The target was a DUF6922 domain-containing protein from Clostridia, and the sequence used may be just one domain of it. Its binding site was a largely helical, hydrophobic surface with charged residues at one edge.

Target sequence: MKLPDSFKRLFRNYNFQKIDTEKHDKMIIKTTLVLGTWEQILWLFEFYGKNKIGDVFREDLNGLRELPEPVVNLWGLLFLDEQQNVDEMERQEAESKLKKWSCRRWVPIDFVI

Starting design, a 67-residue minibinder: MSKLNKIMSKIFKKLFELLVEGDPSIKKKLKKLVDEAKDVFKDEKEDLSSPTVDFIEELLEKVEKRL

In silico complex, binder last:
């Protein structure tokens, strides 16, 4: 199926007409969790369901960790239990100490737009 | 855009601000917005699908617990 036209701005780097909700489900979910407006997030949860979105979120945390730290902290409220959130906070604090010694640049895109 | 969607959009943006910046003053503003959202949600939830009601309800609860 096709995404609603309201999603076109999230995927300006792509051929929007070729994006398929079934084939590109993980890309759509992760991009929307990072950059989506509230309305786009509502559509995402209505279309894929909380369980599917949560599975993709956790898969990223246990894999490539492409989701930015604030996105992980926000959606962890819904998709991680209390111990998992504590463990994630401890990991982030340790990583933050290391980043004080290296050049880092991180900006959530929805703060730019 | 509905009154609930406007408030939820503000909550969502403020939550990101809190998680990035950590400013305690954002917590107070966010708590106020969450309280307002609960009142409006009570009036508007009849117009929403069951999955959307459940999602908004859980999100507001989890955000409030963090505050």
């Amino acid at each position: 199926m096709k995404l609603p036209d309201s999603f076109k701005r999230l995927f300006r780097n792509y051929n929007f007409q070729k994006i398929d909700t079934e084939k590109h489900d993980k890309m759509i979910i992760k991009t929307t969790l990072v950059l989506g407006t509230w309305e786009q997030i509502l559509w995402l949860f209505e279309f894929y369901g909380k369980n599917k979105i949560g599975d993709v979120f956790r898969e990223d945390l246990n894999g490539l960790r492409e989701l930015p730290e604030p996105v992980v902290n926000l959606w962890g409220l819904l998709f991680l239990d209390e111990q998992q959130n504590v463990d994630e906070m401890e990991r982030q604090e340790a990583e933050s100490k290391l980043k004080k010694w290296s050049c880092r640049r991180w900006v959530p895109i929805d703060f730019v737009i | 855009m509905s009154k609930l969607n406007k408030i939820m959009s503000k909550i969502f943006k403020k939550l990101f601000e809190l998680l990035v910046e950590g400013d305690p003053s954002i917590k107070k503003k966010l708590k106020k917005l969450v309280d307002e959202a609960k009142d409006v949600f009570k009036d508007e939830k009849e117009d929403l699908s069951s999955p959307t009601v459940d999602f908004i309800e859980e999100l507001l609860e989890k955000v409030e617990k963090r505050l």

The binder met the site with its first and third helices. Helix 1 ran from the target's W38 across L74 to P70, while helix 3 lay over L42, F45, L77 and L78 and reached the charged E46 and K50. All structures and binding effects described here were predicted by computer, and none was measured in a laboratory. Each step made substitutions in the binder and was compared with the parent, the best design up to that point.

The first step, S9A/V63R/K65I/R66Y, ranked far lower than the starting design and was discarded. Binder S9, in helix 1, had only grazed the target's W38. In helix 3, V63 and K65 had brushed the target's L77 and E82, respectively, and R66 had rested against L77. The variant could not be placed reliably on the target, and the loss could not be assigned to any one substitution.

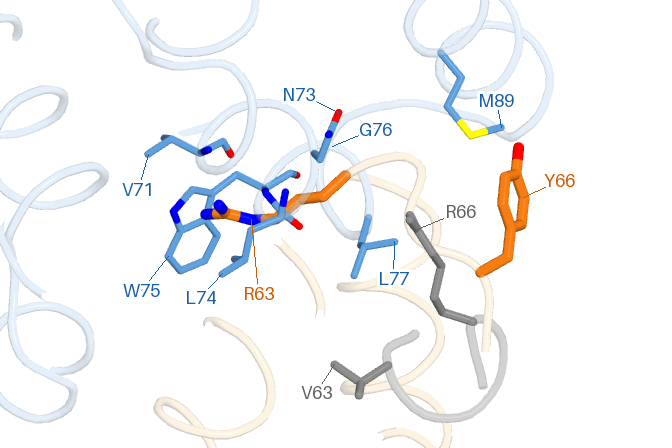
R66Y and V63R laid onto the parent's pose, with old side chains in gray, new ones in orange and target residues, including L74 and L77, in blue. In every panel, a dashed line is a polar contact in that particular model; the text follows the consensus of the predictions, so the two can differ.

With F16N, predicted binding was weaker, and the substitution was dropped. The phenylalanine in helix 1 had covered the target's P70, V71 and L74, whereas asparagine hardly reached L74. A small polar amide was probably a poor replacement for an aromatic ring on this nonpolar patch.

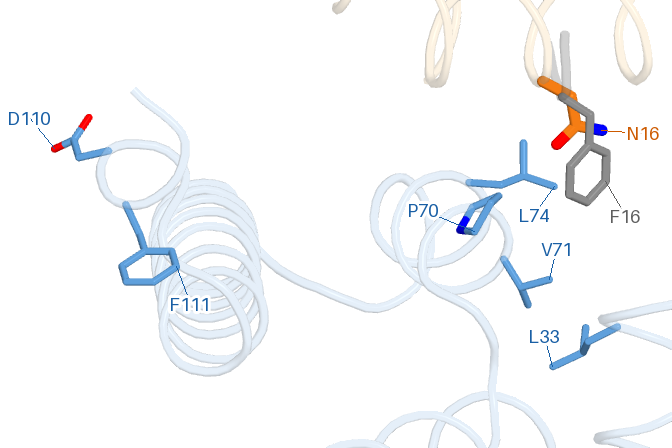
F16N beside the target's P70, V71 and L74.

Next door, E17Q left the ranking about where it was and was not kept. Neither side chain made a lasting contact with the target, which may be why removing the charge mattered so little. Binder M1 settled against the target's E39 in this variant, with no evident benefit.

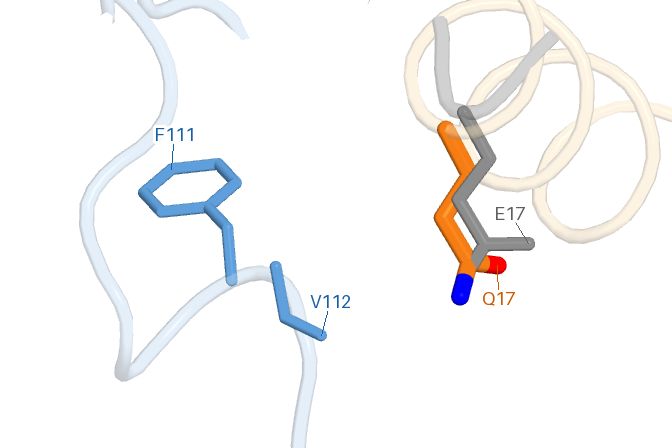
E17Q with the target's F111 and V112.

M1S ranked higher and became the parent. The methionine at the binder's N terminus had only skimmed the target's E39, and serine stayed clear of the target. Further along helix 1, L15 gained a contact with the target's L77. That extra packing may have helped, although the contacts did not show how a change at the terminus brought it about.

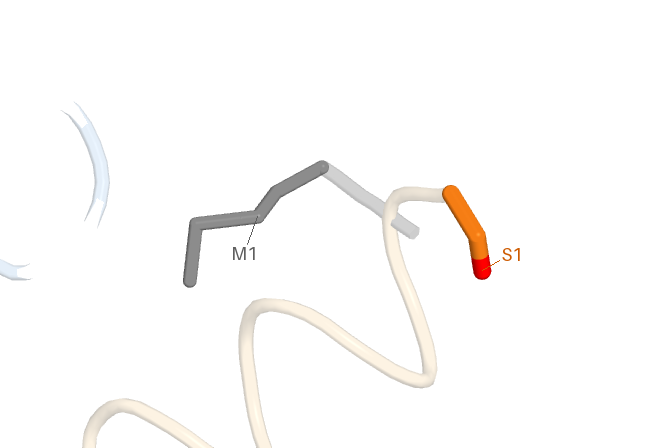
M1S, with the old binder laid onto the new pose and no target residue near enough to draw.

F12R ranked about level with the parent, so phenylalanine stayed. In helix 1, its ring had sat against the target's I41, L74 and W75. Arginine kept the I41 contact and hydrogen-bonded to the backbone of the target's L33 and G36. Its long chain can lie along a hydrophobic surface while its tip donates hydrogen bonds, and these new bonds seem to have offset the lost aromatic packing.

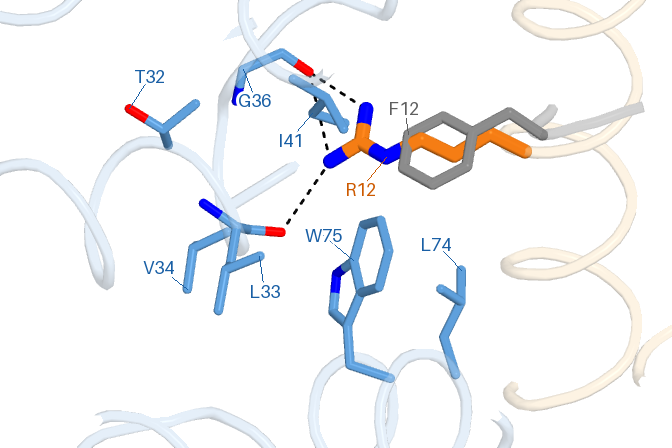
F12R among the target's L33, G36, I41, L74 and W75.

K62N, in helix 3, made the design much less likely to bind, by the model, and was rejected. Lysine had lain against the target's L77. Asparagine still touched that leucine and even added a hydrogen bond to its backbone, so the contacts did not account for the loss. One possibility is that lysine, with its longer carbon chain and greater liking for helices, suited the position better.

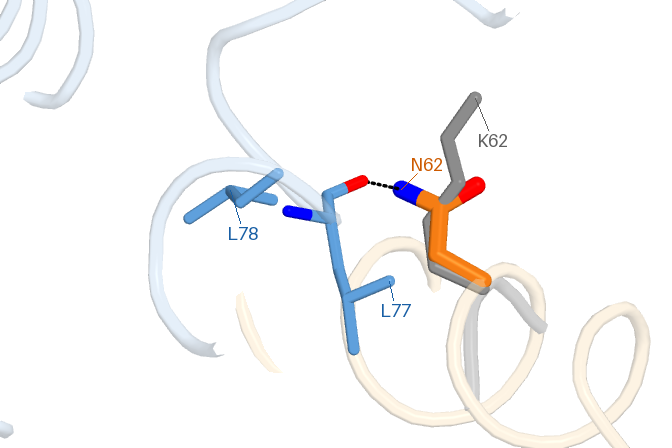
K62N next to the target's L77 and L78.

E58F was expected to reduce affinity sharply and was also set aside. The glutamate in helix 3 had formed a salt bridge with the target's K50 while touching L78. Phenylalanine contacted both residues but could not pair with the lysine's charge, the likeliest cause of the decline. Binder V20 also lost contact with the target's P70.

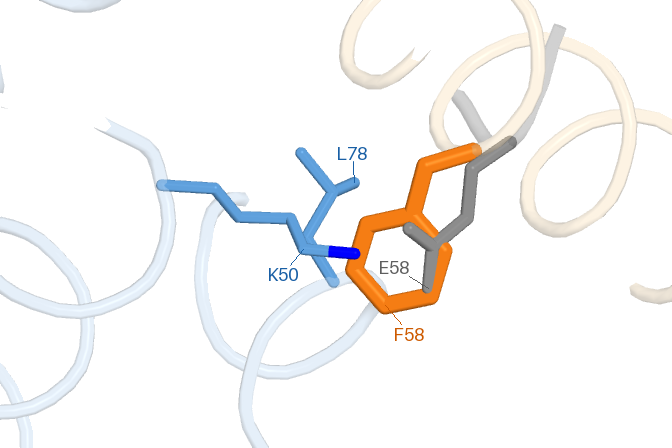
E58F facing the target's K50 and L78.

The combination M8F/F16Y/F55K/K62E ranked far worse, leaving the parent unchanged. Binder M8 had touched the target's W38, F16 the patch around P70 and L74, and K62 the side of L77. Binder F55, in helix 3, had filled a hydrophobic pocket formed by the target's W38, I41, L42, F45, W75 and L78. The variant had no dependable binding geometry. Placing a charged lysine in that pocket was a plausible cause, but the other substitutions could have contributed.

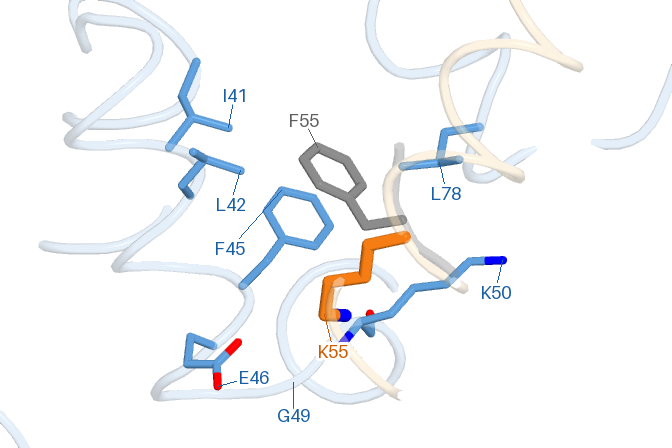
F55K laid onto the parent's pose, near the target's I41, L42, F45 and L78.

For F55N/E58Q/V63A/R66E, predicted binding was far weaker, and nothing was carried forward. These helix 3 substitutions put a polar amide in place of the pocket's phenylalanine, neutralized the partner of the target's K50, and altered two residues near its L77. The model found no convincing placement for the variant, and the individual effects could not be separated.

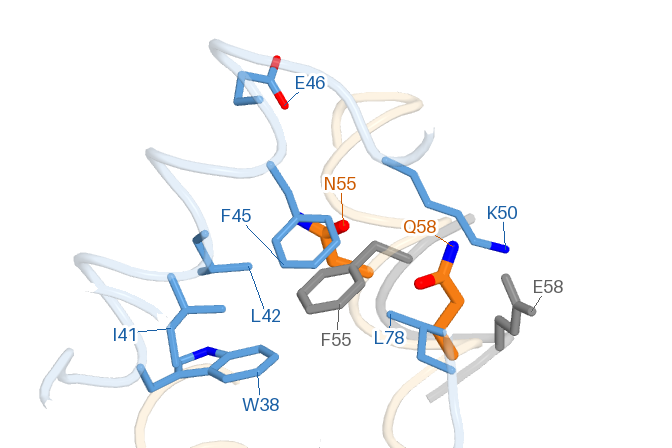
F55N and E58Q laid onto the parent's pose, with the target's W38, L42, F45, K50 and L78.

F55A, made alone, ranked far lower and was discarded. Alanine is nonpolar and comfortable in a helix, but its methyl group cannot span the space between the target's W38, F45 and L78. Here too the binding geometry became uncertain. Losing the ring was therefore enough to undo the predicted interface, which suggested that F55 anchored it.

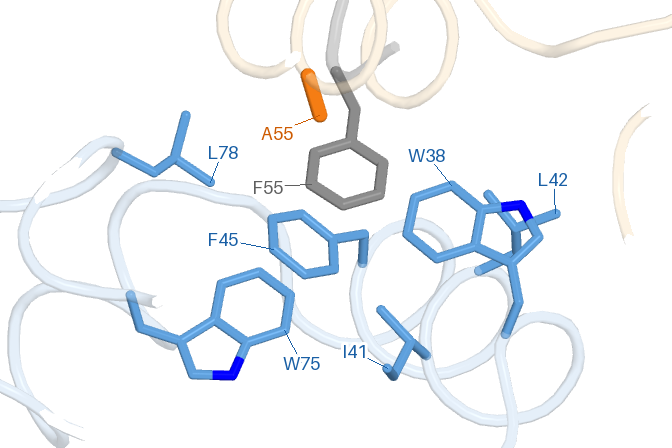
F55A amid the target's W38, I41, L42, F45, W75 and L78.

V20N was expected to enhance affinity and was adopted. The valine in helix 1 had simply leaned on the target's P70. Asparagine preserved that contact and added hydrogen bonds to the P70 backbone and to the target's N73. The amide that had fared poorly at binder position 16 had polar partners within reach here, which probably explained the difference.

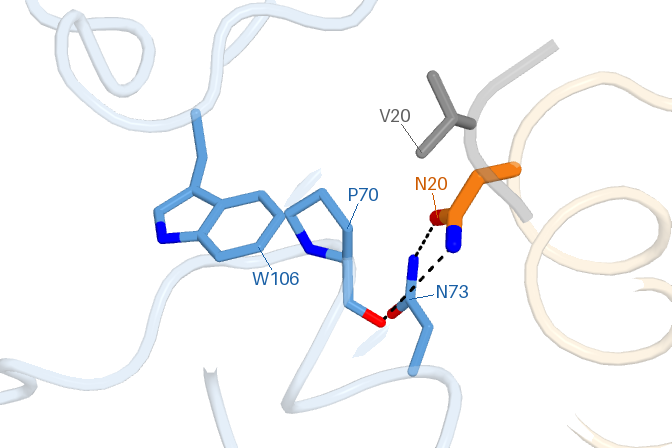
V20N beside the target's P70, N73 and W106.

Built on that design, S9A/F12R/D47S/T52I ranked better, and all four substitutions passed into the new parent. Binder A9 nestled against the target's W38, which serine had only grazed. R12 hydrogen-bonded to the backbone of the target's G36 and lay against I41, P108 and F111. In helix 3, I52 traded threonine's hydrogen bond to the target's E46 for packing against L42 and E46. Position 47, in helix 2, was away from the target before and after.

The gain came despite binder L15 and L19 losing the target's L74, and binder I56 losing W38. Added nonpolar contact at positions 9 and 52 was a reasonable explanation, since F12R alone had been neutral in an earlier parent, but no single substitution could be credited.

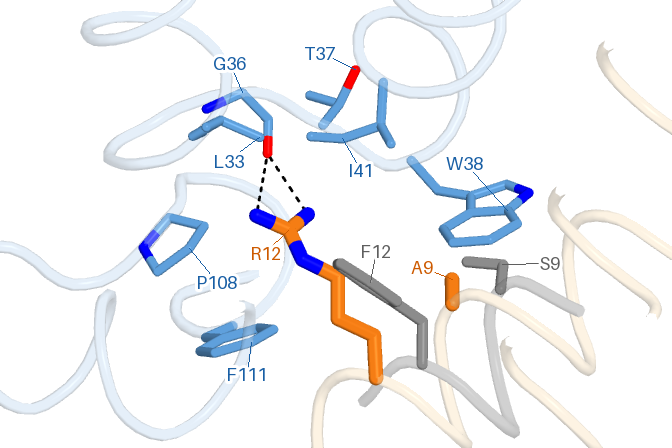
F12R and S9A with the target's G36, W38, I41, P108 and F111.

M8F made predicted binding much weaker and was not retained. Both side chains touched the target's W38 from helix 1. Nearby, binder R12 and L15 picked up the target's L74, while R12 let go of P108. These shifts did not clearly explain so large a loss, though a rigid ring may have fitted against the tryptophan less well than flexible methionine.

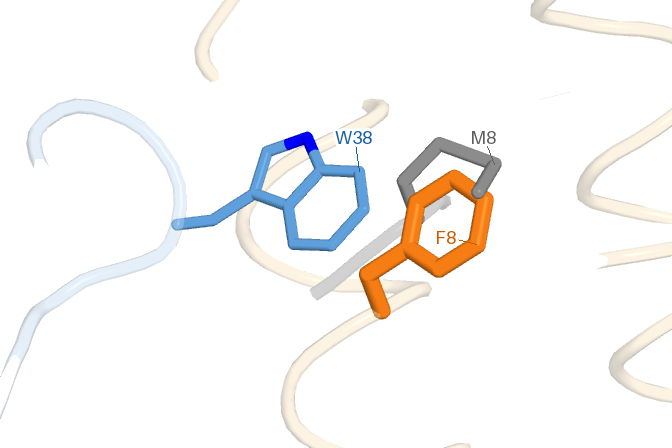
M8F against the target's W38.

K29R made no appreciable difference to the ranking, and lysine remained. The substitution conserved the charge at a helix 2 position where neither residue engaged the target.

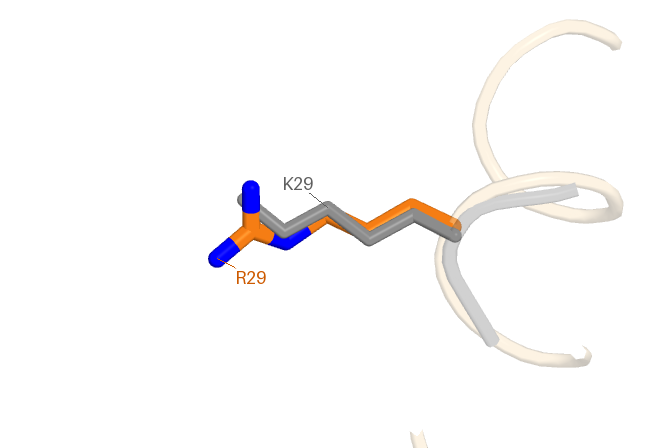
K29R, with no target residue close enough to be shown.

N20V/S49Q/F55M/E58L ranked far below the parent and was rejected. Valine at binder position 20 gave up the hydrogen bonds to the target's P70 and N73. Q49, in the loop before helix 3, touched the target's E46 without serine's hydrogen bond. M55 still reached the target's W38, F45 and L78 but missed I41, L42 and W75, and L58 kept L78 but lost the salt bridge to K50.

Binder L15 and L19 regained the target's L74, while R12 and K13 lost their packing with P108 and F111, respectively. The decline probably reflected some mixture of lost polar pairings and a less completely filled pocket.

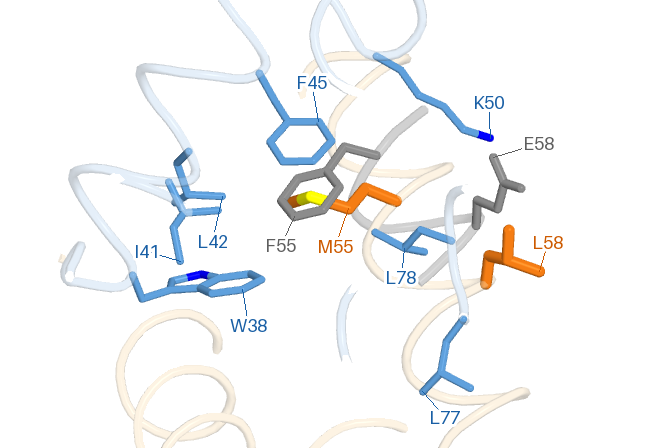
F55M and E58L with the target's W38, I41, L42, F45, K50 and L78.

By the model, K13F/N20F/F55V/K62L was far less likely to bind, so the parent stood. Binder K13, in helix 1, had lain against the target's F111 and hydrogen-bonded to its backbone. Phenylalanine side chains could supply neither that bond nor those of N20. Valine was much smaller than the ring at position 55, and leucine replaced the lysine beside the target's L77. With no trustworthy pose to inspect, the shrunken anchor was only a suspect, though one consistent with F55A.

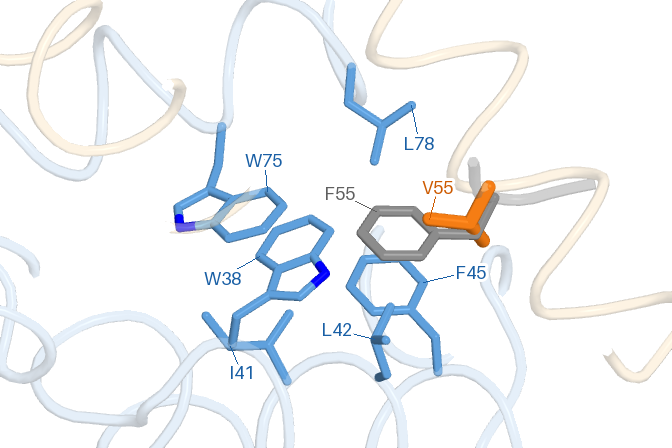
F55V with the target's W38, I41, L42, F45, W75 and L78.

With R66Q, predicted binding was essentially unchanged, and the substitution was not taken up. Glutamine rested on the target's L77 as arginine had, suggesting that this end of helix 3 did not need the positive charge. Binder R12 again lost the target's P108, this time at no evident cost.

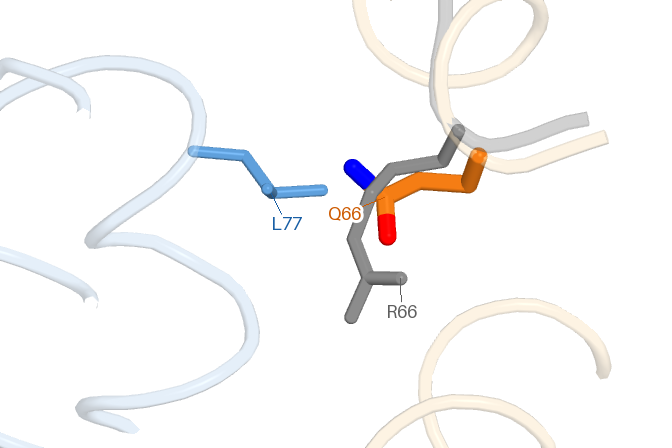
R66Q alongside the target's L77.

F41Y ranked about the same as the parent and was not kept. This helix 2 position stayed out of the interface with either ring. Binder L15 gained a contact with the target's L74, and E58 added packing against K50, without a clear advantage.

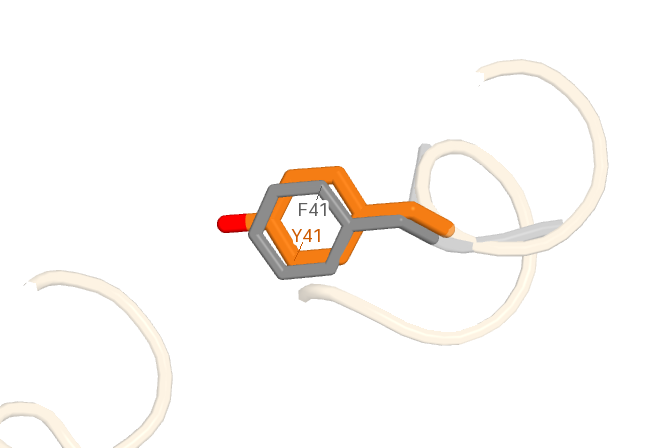
F41Y, with no target residue within drawing range.

The best design overall thus carried M1S/S9A/F12R/V20N/D47S/T52I. It ranked far higher than the starting design, and its interface was predicted with confidence.

Final sequence: SSKLNKIMAKIRKKLFELLNEGDPSIKKKLKKLVDEAKDVFKDEKESLSSPIVDFIEELLEKVEKRL

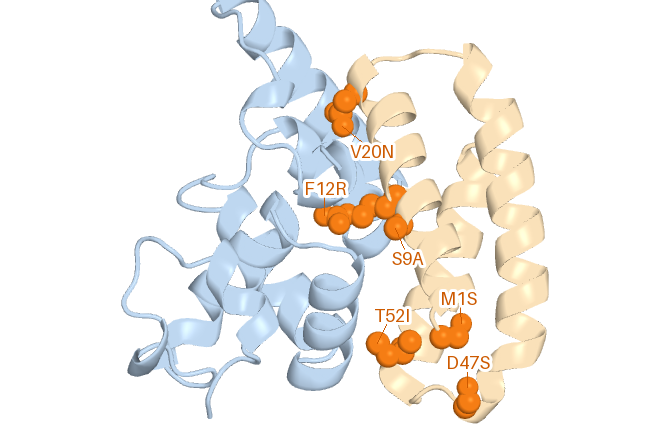
The whole final complex, with the target in pale blue, the binder in pale orange and side chains that differ from the start as orange spheres.

For this target, the predictions favored a large aromatic anchor at binder position 55, filling the pocket between the target's W38, I41, L42, F45, W75 and L78. Every variant that replaced this phenylalanine ranked far lower. They also favored phenylalanine at 16 over the target's P70 and L74, methionine at 8 against W38, and lysine at 62 along L77. Around this core, they preferred polar side chains with specific partners: glutamate at 58 for the target's K50, and asparagine at 20 for N73 and the P70 backbone.

Serine was preferred to methionine at the binder's N terminus. Alanine at 9 and isoleucine at 52 were favored only as part of a combination, while position 12 accepted either phenylalanine or an arginine that reached the target's backbone. Conservative changes at binder positions 17, 29, 41 and 66 mattered little. The predictions argued against shrinking the anchor, putting asparagine at 16 or 62, placing a bulky ring at 8, or exchanging the salt bridge at 58 for hydrophobic contact.